Mutating a minibinder against YjbR

The target is the YjbR protein from Actinomycetota, or possibly one domain of it: MGLRTVRGVSVDEALRMVLMLPEVDQRQHGKDIGFRVRDRAFAYLCAYDLTMLVKASREDTAALVEDDPRAYKKARASGRIGWVQVRLRKAHEDELGDLITEAWRMTAPPLIVARADLPLC

The starting minibinder is: MRPSLFSIAFALRRVARSDDSPEEKLRTLESIEREFVRYVREEGFPAGSYRAFKVLRMMLELFEILEEQ

Co-folded model of the target and the binder:
């Protein structure tokens, strides 16, 4: 499960991770695909470079870069929120899934987040 | 530091990959478990959440691995 994951995430896998999240809208952003929830961006995918930019706290970004600098680089930061660049071929799929989900949770309105946690029968 | 389900999962993966002894890993894992319980209490965590169940499964798996050592 989450403790033993394979390195490398394909563009299709990354797309599925993002589009599985509630109320995500994808839009072209230059050469990249931008992802928004309620008109606020939380991730970008560059299929050409096999990279993603994912919203993250400055603390989480620093921890990711320190732990796995081949997969993660600090991209941009403003205030307490930044963007981490992810090299898809170097990332672990489960950790990337967690990162994408957290970016969405940080961006989506609280009621949407609460509804997304509904149980399955 | 303010815990999130992401930071808790990250810490679990870091413990699992570390070179620490099983005893050291268990102590760290117990600390992470306390942070998870605190997160659930403070955030009003609903039953059945996929994210929280994923974290719980990760913790249980790591406890099982460490108990076998």
């Amino acid at each position: 499960m989450g403790l033993r994951t394979v390195r490398g995430v394909s563009v299709d896998e990354a797309l599925r991770m993002v589009l599985m999240l509630p109320e995500v809208d994808q839009r072209q952003h230059g050469k990249d695909i931008g992802f928004r929830v309620r008109d606020r961006a939380f991730a970008y995918l560059c299929a050409y470079d096999l990279t993603m930019l994912v919203k993250a706290s400055r603390e989480d970004t620093a921890a990711l870069v320190e732990d796995d600098p081949r997969a993660y680089k600090k991209a941009r930061a403003s205030g307490r929120i930044g963007w981490v660049q992810v090299r898809l071929r170097k990332a672990h799929e489960d950790e990337l899934g967690d990162l994408i989900t957290e970016a969405w949770r940080m961006t989506a309105p609280p009621l949407i987040v609460a509804r997304a946690d509904l149980p399955l029968c | 530091m303010r815990p999130s389900l992401f930071s808790i999962a990250f810490a679990l993966r870091r413990v699992a990959r570390s070179d620490d002894s099983p005893e050291e890993k268990l102590r760290t894992l117990e600390s992470i478990e306390r942070e998870f319980v605190r997160y659930v209490r403070e955030e009003g965590f609903p039953a059945g959440s996929y994210r929280a169940f994923k974290v719980l499964r990760m913790m249980l798996e790591l406890f099982e691995i460490l108990e076998e050592q």

The structures and all effects on binding described here are computed, not measured in experiments.

What happens when the binder takes methionine 1 to lysine and arginine 14 to leucine? The pair is predicted to destabilize the complex greatly. Met1 lay against the target's Glu59, and Arg14 grazed its Glu66 and Asp67. The variant has no reliable pose, and these modest contacts do not explain why.

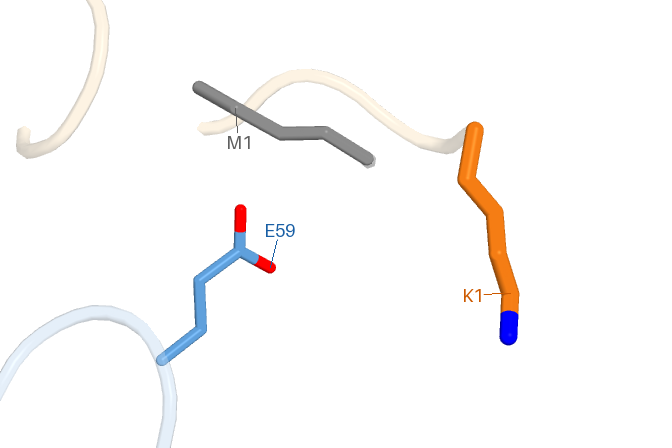
Methionine 1 to lysine by target Glu59, overlaid on the earlier pose, with the old side chain gray, the new one orange and the target blue. The close-ups each come from a single predicted structure, whose polar contacts are dashed; only those that persist from model to model count as bonds in the text.

How about arginine 14 to lysine with phenylalanine 45 to leucine? Together they are predicted to stabilize the complex, and this design becomes the template for further mutations. Lys14 keeps a positive charge near target Asp67, while Leu45 brushes target Asp117, which Phe45 did not steadily reach. Binder Arg51 also moves its salt bridge from Glu102 to Asp117. Neither mutation can take the credit alone.

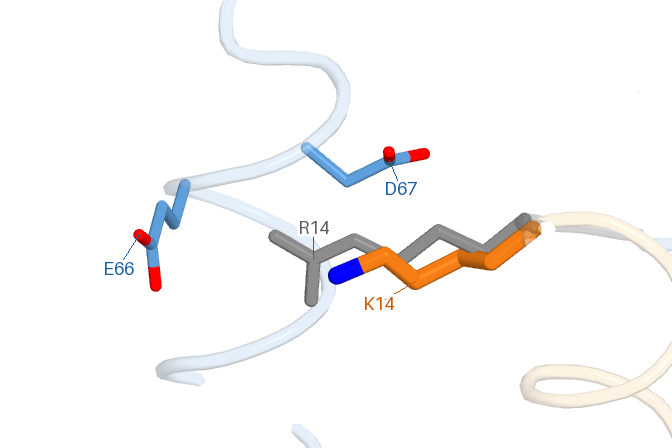
Arginine 14 to lysine, with target Glu66 and Asp67.

What do arginine 13 to phenylalanine and arginine 57 to leucine do? They are predicted to destabilize the complex severely, leaving its pose uncertain. Arg13, on the binder's first helix, formed salt bridges with target Asp94 and Asp98 and a hydrogen bond to the Gly2 backbone. Phenylalanine can supply neither, a likely cost, though Arg57's packing on target Met1 may matter too.

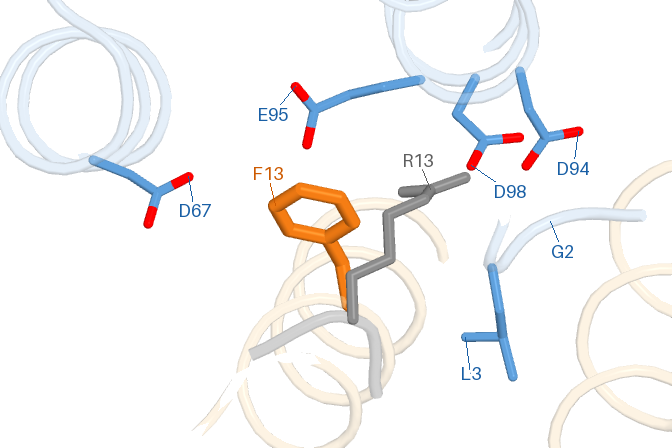
Arginine 13 to phenylalanine on the earlier pose, near target Gly2, Asp94 and Asp98.

What comes of alanine 9 to arginine and arginine 51 to glutamine? The model predicts that they stabilize the complex, so both join the template. Ala9 hardly reached target Asp98, whereas Arg9 packs against it and forms a salt bridge. On the third helix, Gln51 gives up the bridge to target Asp117 but removes a positive charge beside target Arg105. Added attraction and reduced repulsion may both contribute.

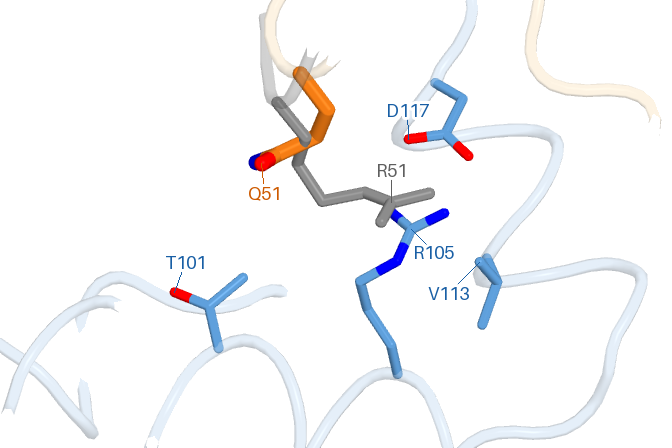
Arginine 51 to glutamine, with target Thr101, Arg105 and Asp117.

What if phenylalanine 6 to tyrosine comes with lysine 14 to glutamine, leucine 45 to isoleucine and isoleucine 65 to leucine? The set is predicted to destabilize the complex sharply, and no dependable pose emerges. Phe6 nestled against target Leu64 and Leu99, with Asp60, Asp98 and Glu102 around it. That spot may lack room for a hydroxyl, but the other mutations also alter residues touching the target.

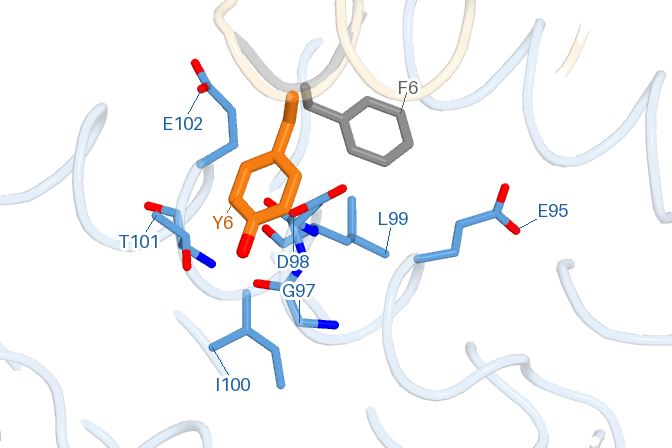
Phenylalanine 6 to tyrosine on the earlier pose, near target Asp98, Leu99 and Glu102.

How does the template respond to serine 4 to threonine, phenylalanine 10 to alanine, lysine 14 to arginine and proline 46 to aspartate? These are predicted to destabilize the complex heavily, and the binder's placement becomes unclear. Phe10 covered target Ala63 and Leu64, a nonpolar surface that alanine is probably too small to bury. Aspartate may also be repelled by target Asp117, on which Pro46 rested.

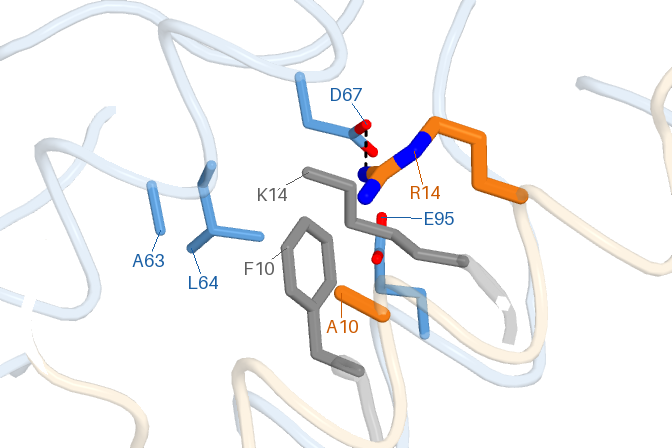
Phenylalanine 10 to alanine and lysine 14 to arginine, with target Ala63, Leu64, Asp67 and Glu95.

What about lysine 14 to methionine and glutamate 61 to arginine? The prediction is that they strongly destabilize the complex. Met14 still skims target Asp67, but without a complementary charge. Glu61 packed on target Met1, whereas Arg61 finds no steady partner. Either loss could be responsible, and Arg13's renewed bridge to target Asp94 does not compensate.

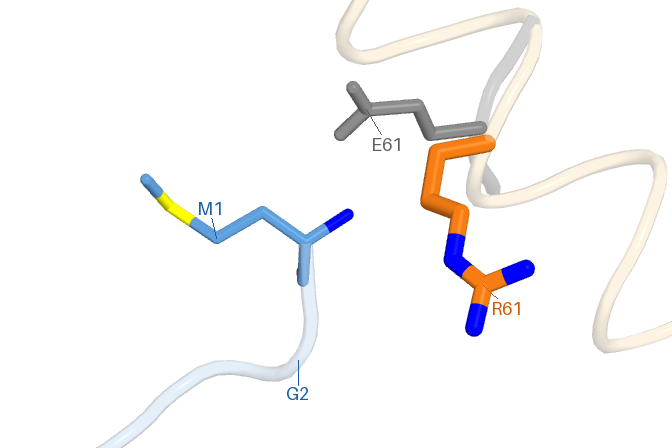
Glutamate 61 to arginine, with target Met1 and Gly2.

Where do arginine 9 to lysine, phenylalanine 10 to glutamine, arginine 13 to leucine and glutamate 61 to asparagine lead? They are predicted to destabilize the complex drastically, with no trustworthy pose. Glutamine puts a polar group where Phe10 met target Leu64, and leucine cannot replace Arg13's salt bridge to target Asp98. Both are plausible causes that this trial cannot separate.

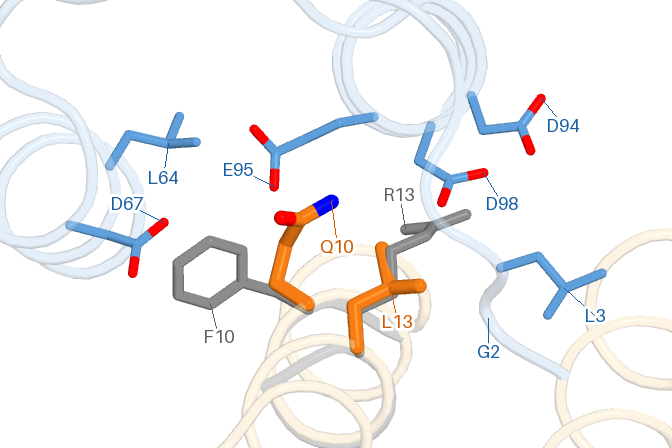
Phenylalanine 10 to glutamine and arginine 13 to leucine on the earlier pose, near target Leu64, Asp94 and Asp98.

What is the effect of methionine 1 to proline, arginine 2 to proline, alanine 11 to arginine and phenylalanine 63 to leucine? This combination is predicted to stabilize the complex and becomes the template. None of the new residues steadily touches the target, and the packing on target Glu59 disappears, so contacts do not explain the gain. The prolines may stiffen the binder's opening loop.

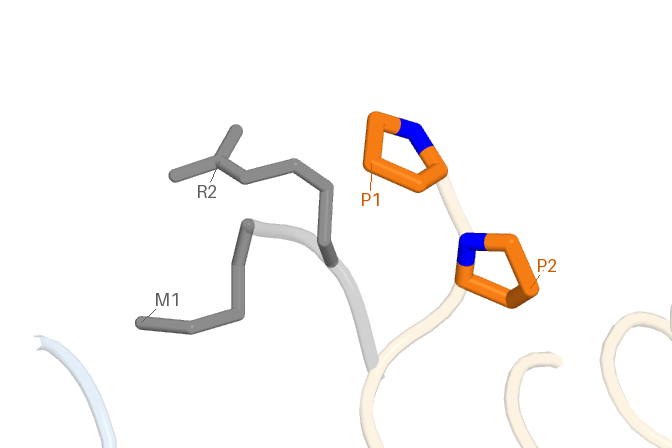
Methionine 1 to proline and arginine 2 to proline, with the old binder overlaid on the new pose.

How do phenylalanine 6 to tyrosine, phenylalanine 10 to leucine, arginine 13 to leucine and leucine 62 to lysine fare? They are predicted to destabilize the complex by a wide margin, and the pose is unresolved. Leu62 only grazed target Leu3, so the likelier cause is changing both rings on target Leu64 while removing Arg13's charge from Asp98.

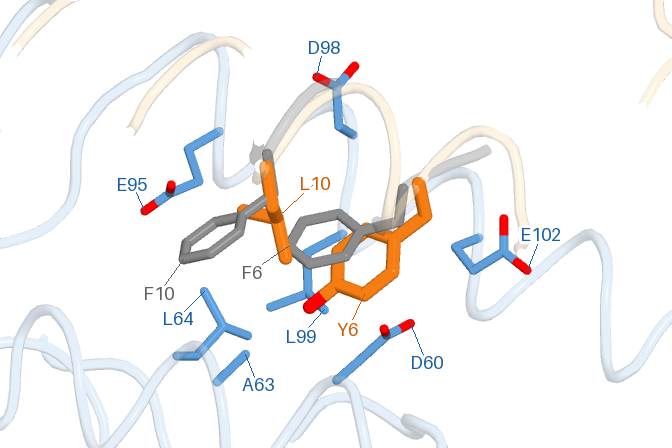
Phenylalanine 6 to tyrosine and phenylalanine 10 to leucine on the earlier pose, near target Ala63, Leu64 and Leu99.

What follows from phenylalanine 6 to leucine with leucine 29 to isoleucine? These too are predicted to destabilize the complex greatly, leaving no credible pose. Leucine is nonpolar but may not fill the space Phe6 occupied by target Leu64 and Leu99. Leu29, on the second helix, had no steady target contact, though replacing it could disturb the binder's fold.

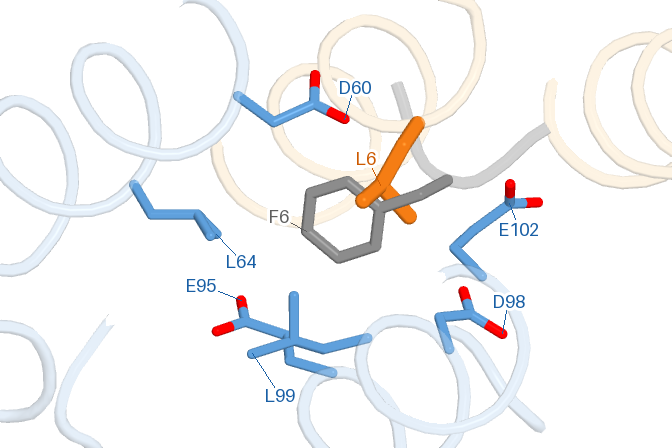
Phenylalanine 6 to leucine, with target Asp60, Leu64 and Leu99.

What about arginine 13 to tyrosine, serine 49 to phenylalanine, tyrosine 50 to leucine and methionine 58 to glutamate? The group is predicted to destabilize the complex severely, and the model cannot place the binder reliably. Tyrosine lacks Arg13's charge for target Asp98. Glutamate also seems ill suited to Met58's seat on target Leu3, and phenylalanine may crowd target Asp117, where little Ser49 fit.

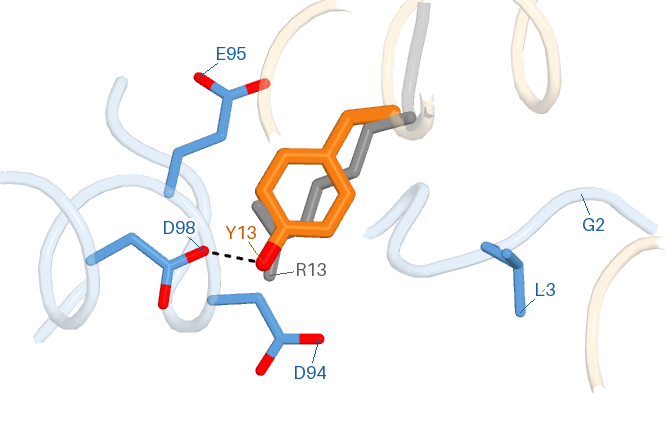
Arginine 13 to tyrosine, with target Gly2, Asp94 and Asp98.

What happens with arginine 9 to lysine, leucine 45 to phenylalanine, tyrosine 50 to phenylalanine and lysine 54 to phenylalanine? Taken together, they are predicted to destabilize the complex sharply. Lys9 pairs with target Asp98, but Phe54 loses Lys54's bridge to that same residue. Phe45 merely brushes target Asp117, where Leu45 had come to pack, and binder Arg17 switches from Asp67 to Asp94. The lost charge at position 54 is one suspect.

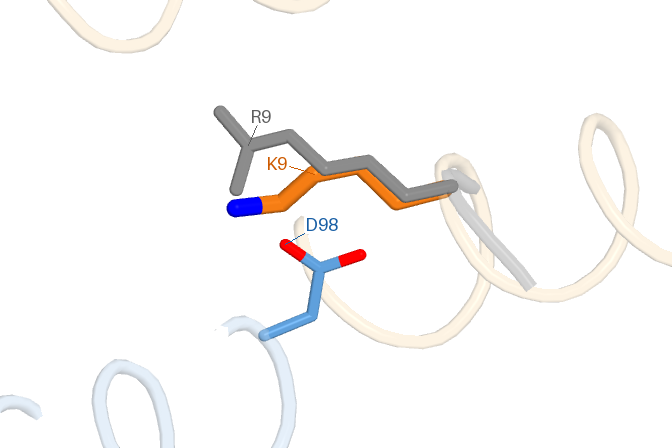
Arginine 9 to lysine, with target Asp98.

What do valine 15 to alanine and valine 37 to histidine bring? They are predicted to stabilize the complex, and the template adopts both. Neither position holds a steady target contact before or after. Binder Arg13, however, gains a hydrogen bond to the target's Asp94 backbone and packs on Glu95, suggesting an indirect effect on how the first helix sits.

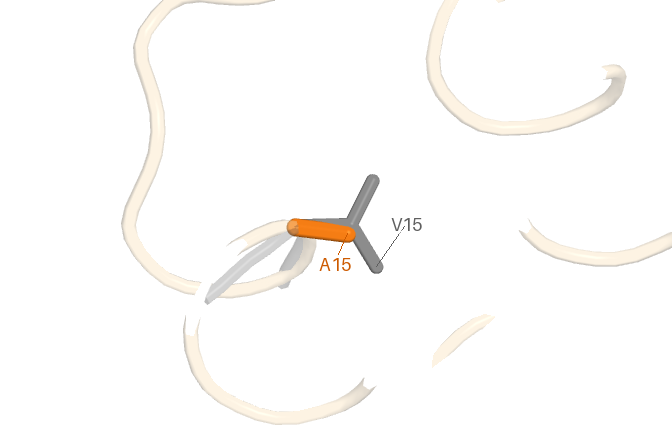
Valine 15 to alanine, with no target residue close enough to draw.

How does phenylalanine 6 to leucine do alongside isoleucine 65 to glutamate? The pair is predicted to destabilize the complex heavily, without a settled pose. Leu6 has now accompanied large losses with different partners, which supports a need for the ring. Yet Ile65's packing on target Arg4 is also at stake.

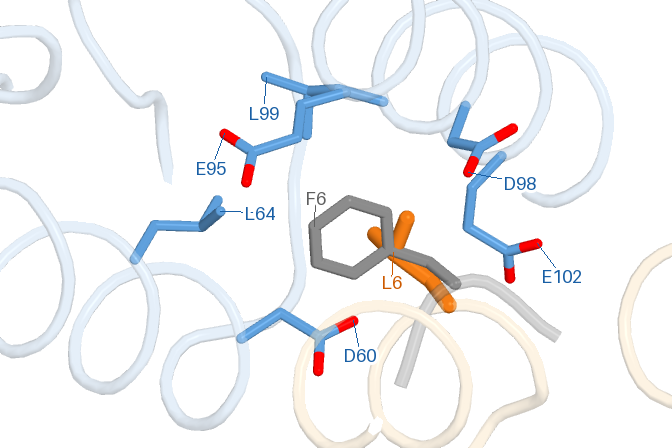
Phenylalanine 6 to leucine, with target Leu64, Leu99 and Glu102.

And lysine 14 to arginine with isoleucine 65 to glutamate? They are predicted to destabilize the complex greatly. Arg14 forms salt bridges with target Asp67 and Glu95, but binder Arg17 loses its own to Asp67. Glu65 makes no steady contact with target Arg4 despite their opposite charges, and binder Glu61 leaves target Met1. The new bridges seemingly cannot offset these losses.

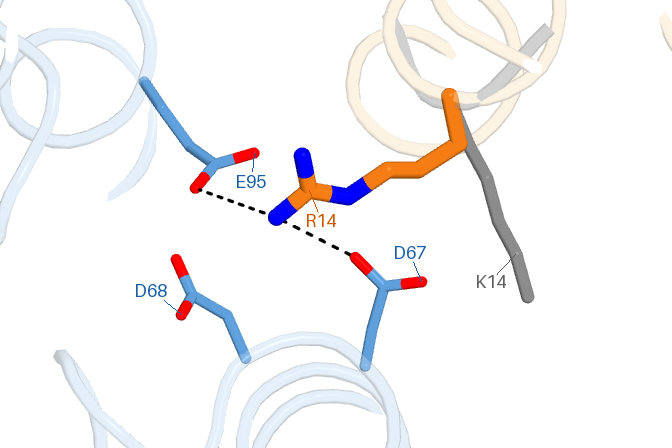
Lysine 14 to arginine, with target Asp67, Asp68 and Glu95.

The best design is the template that gained Ala15 and His37, with a confidently modelled interface and far better predicted binding than the start: PPPSLFSIRFRLRKAARSDDSPEEKLRTLESIEREFHRYVREEGLPAGSYQAFKVLRMMLELLEILEEQ

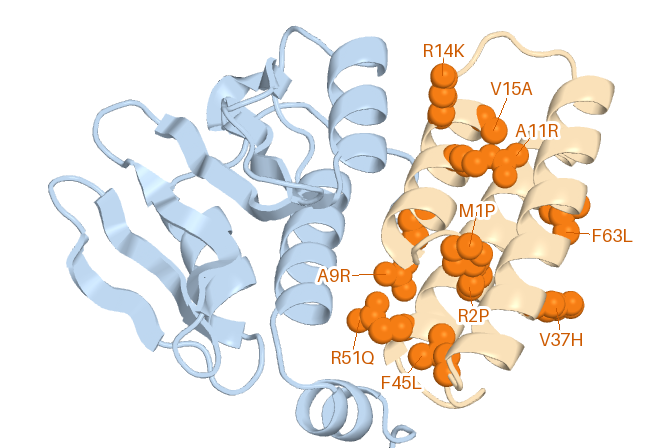
The final complex, with the target pale blue, the binder pale orange and the changed side chains as orange spheres.

Although no mutation was tested alone, the predictions favor keeping the binder's Phe6 and Phe10 over the target's nonpolar patch of Ala63, Leu64 and Leu99. They favor positive side chains around that patch, with Arg9, Arg13 and Lys54 at target Asp98 and Arg17 at Asp67. Along the third helix, Met58, Glu61 and Ile65 pack on the target's first residues, while Leu45, Pro46 and Ser49 rest on its Asp117. Neutral Gln51 appears to suit the neighborhood of target Arg105.

The predictions argue against shrinking either ring or making it polar, removing the charge at binder positions 13 or 54, and placing glutamate at 58 or 65, where nonpolar side chains already pack.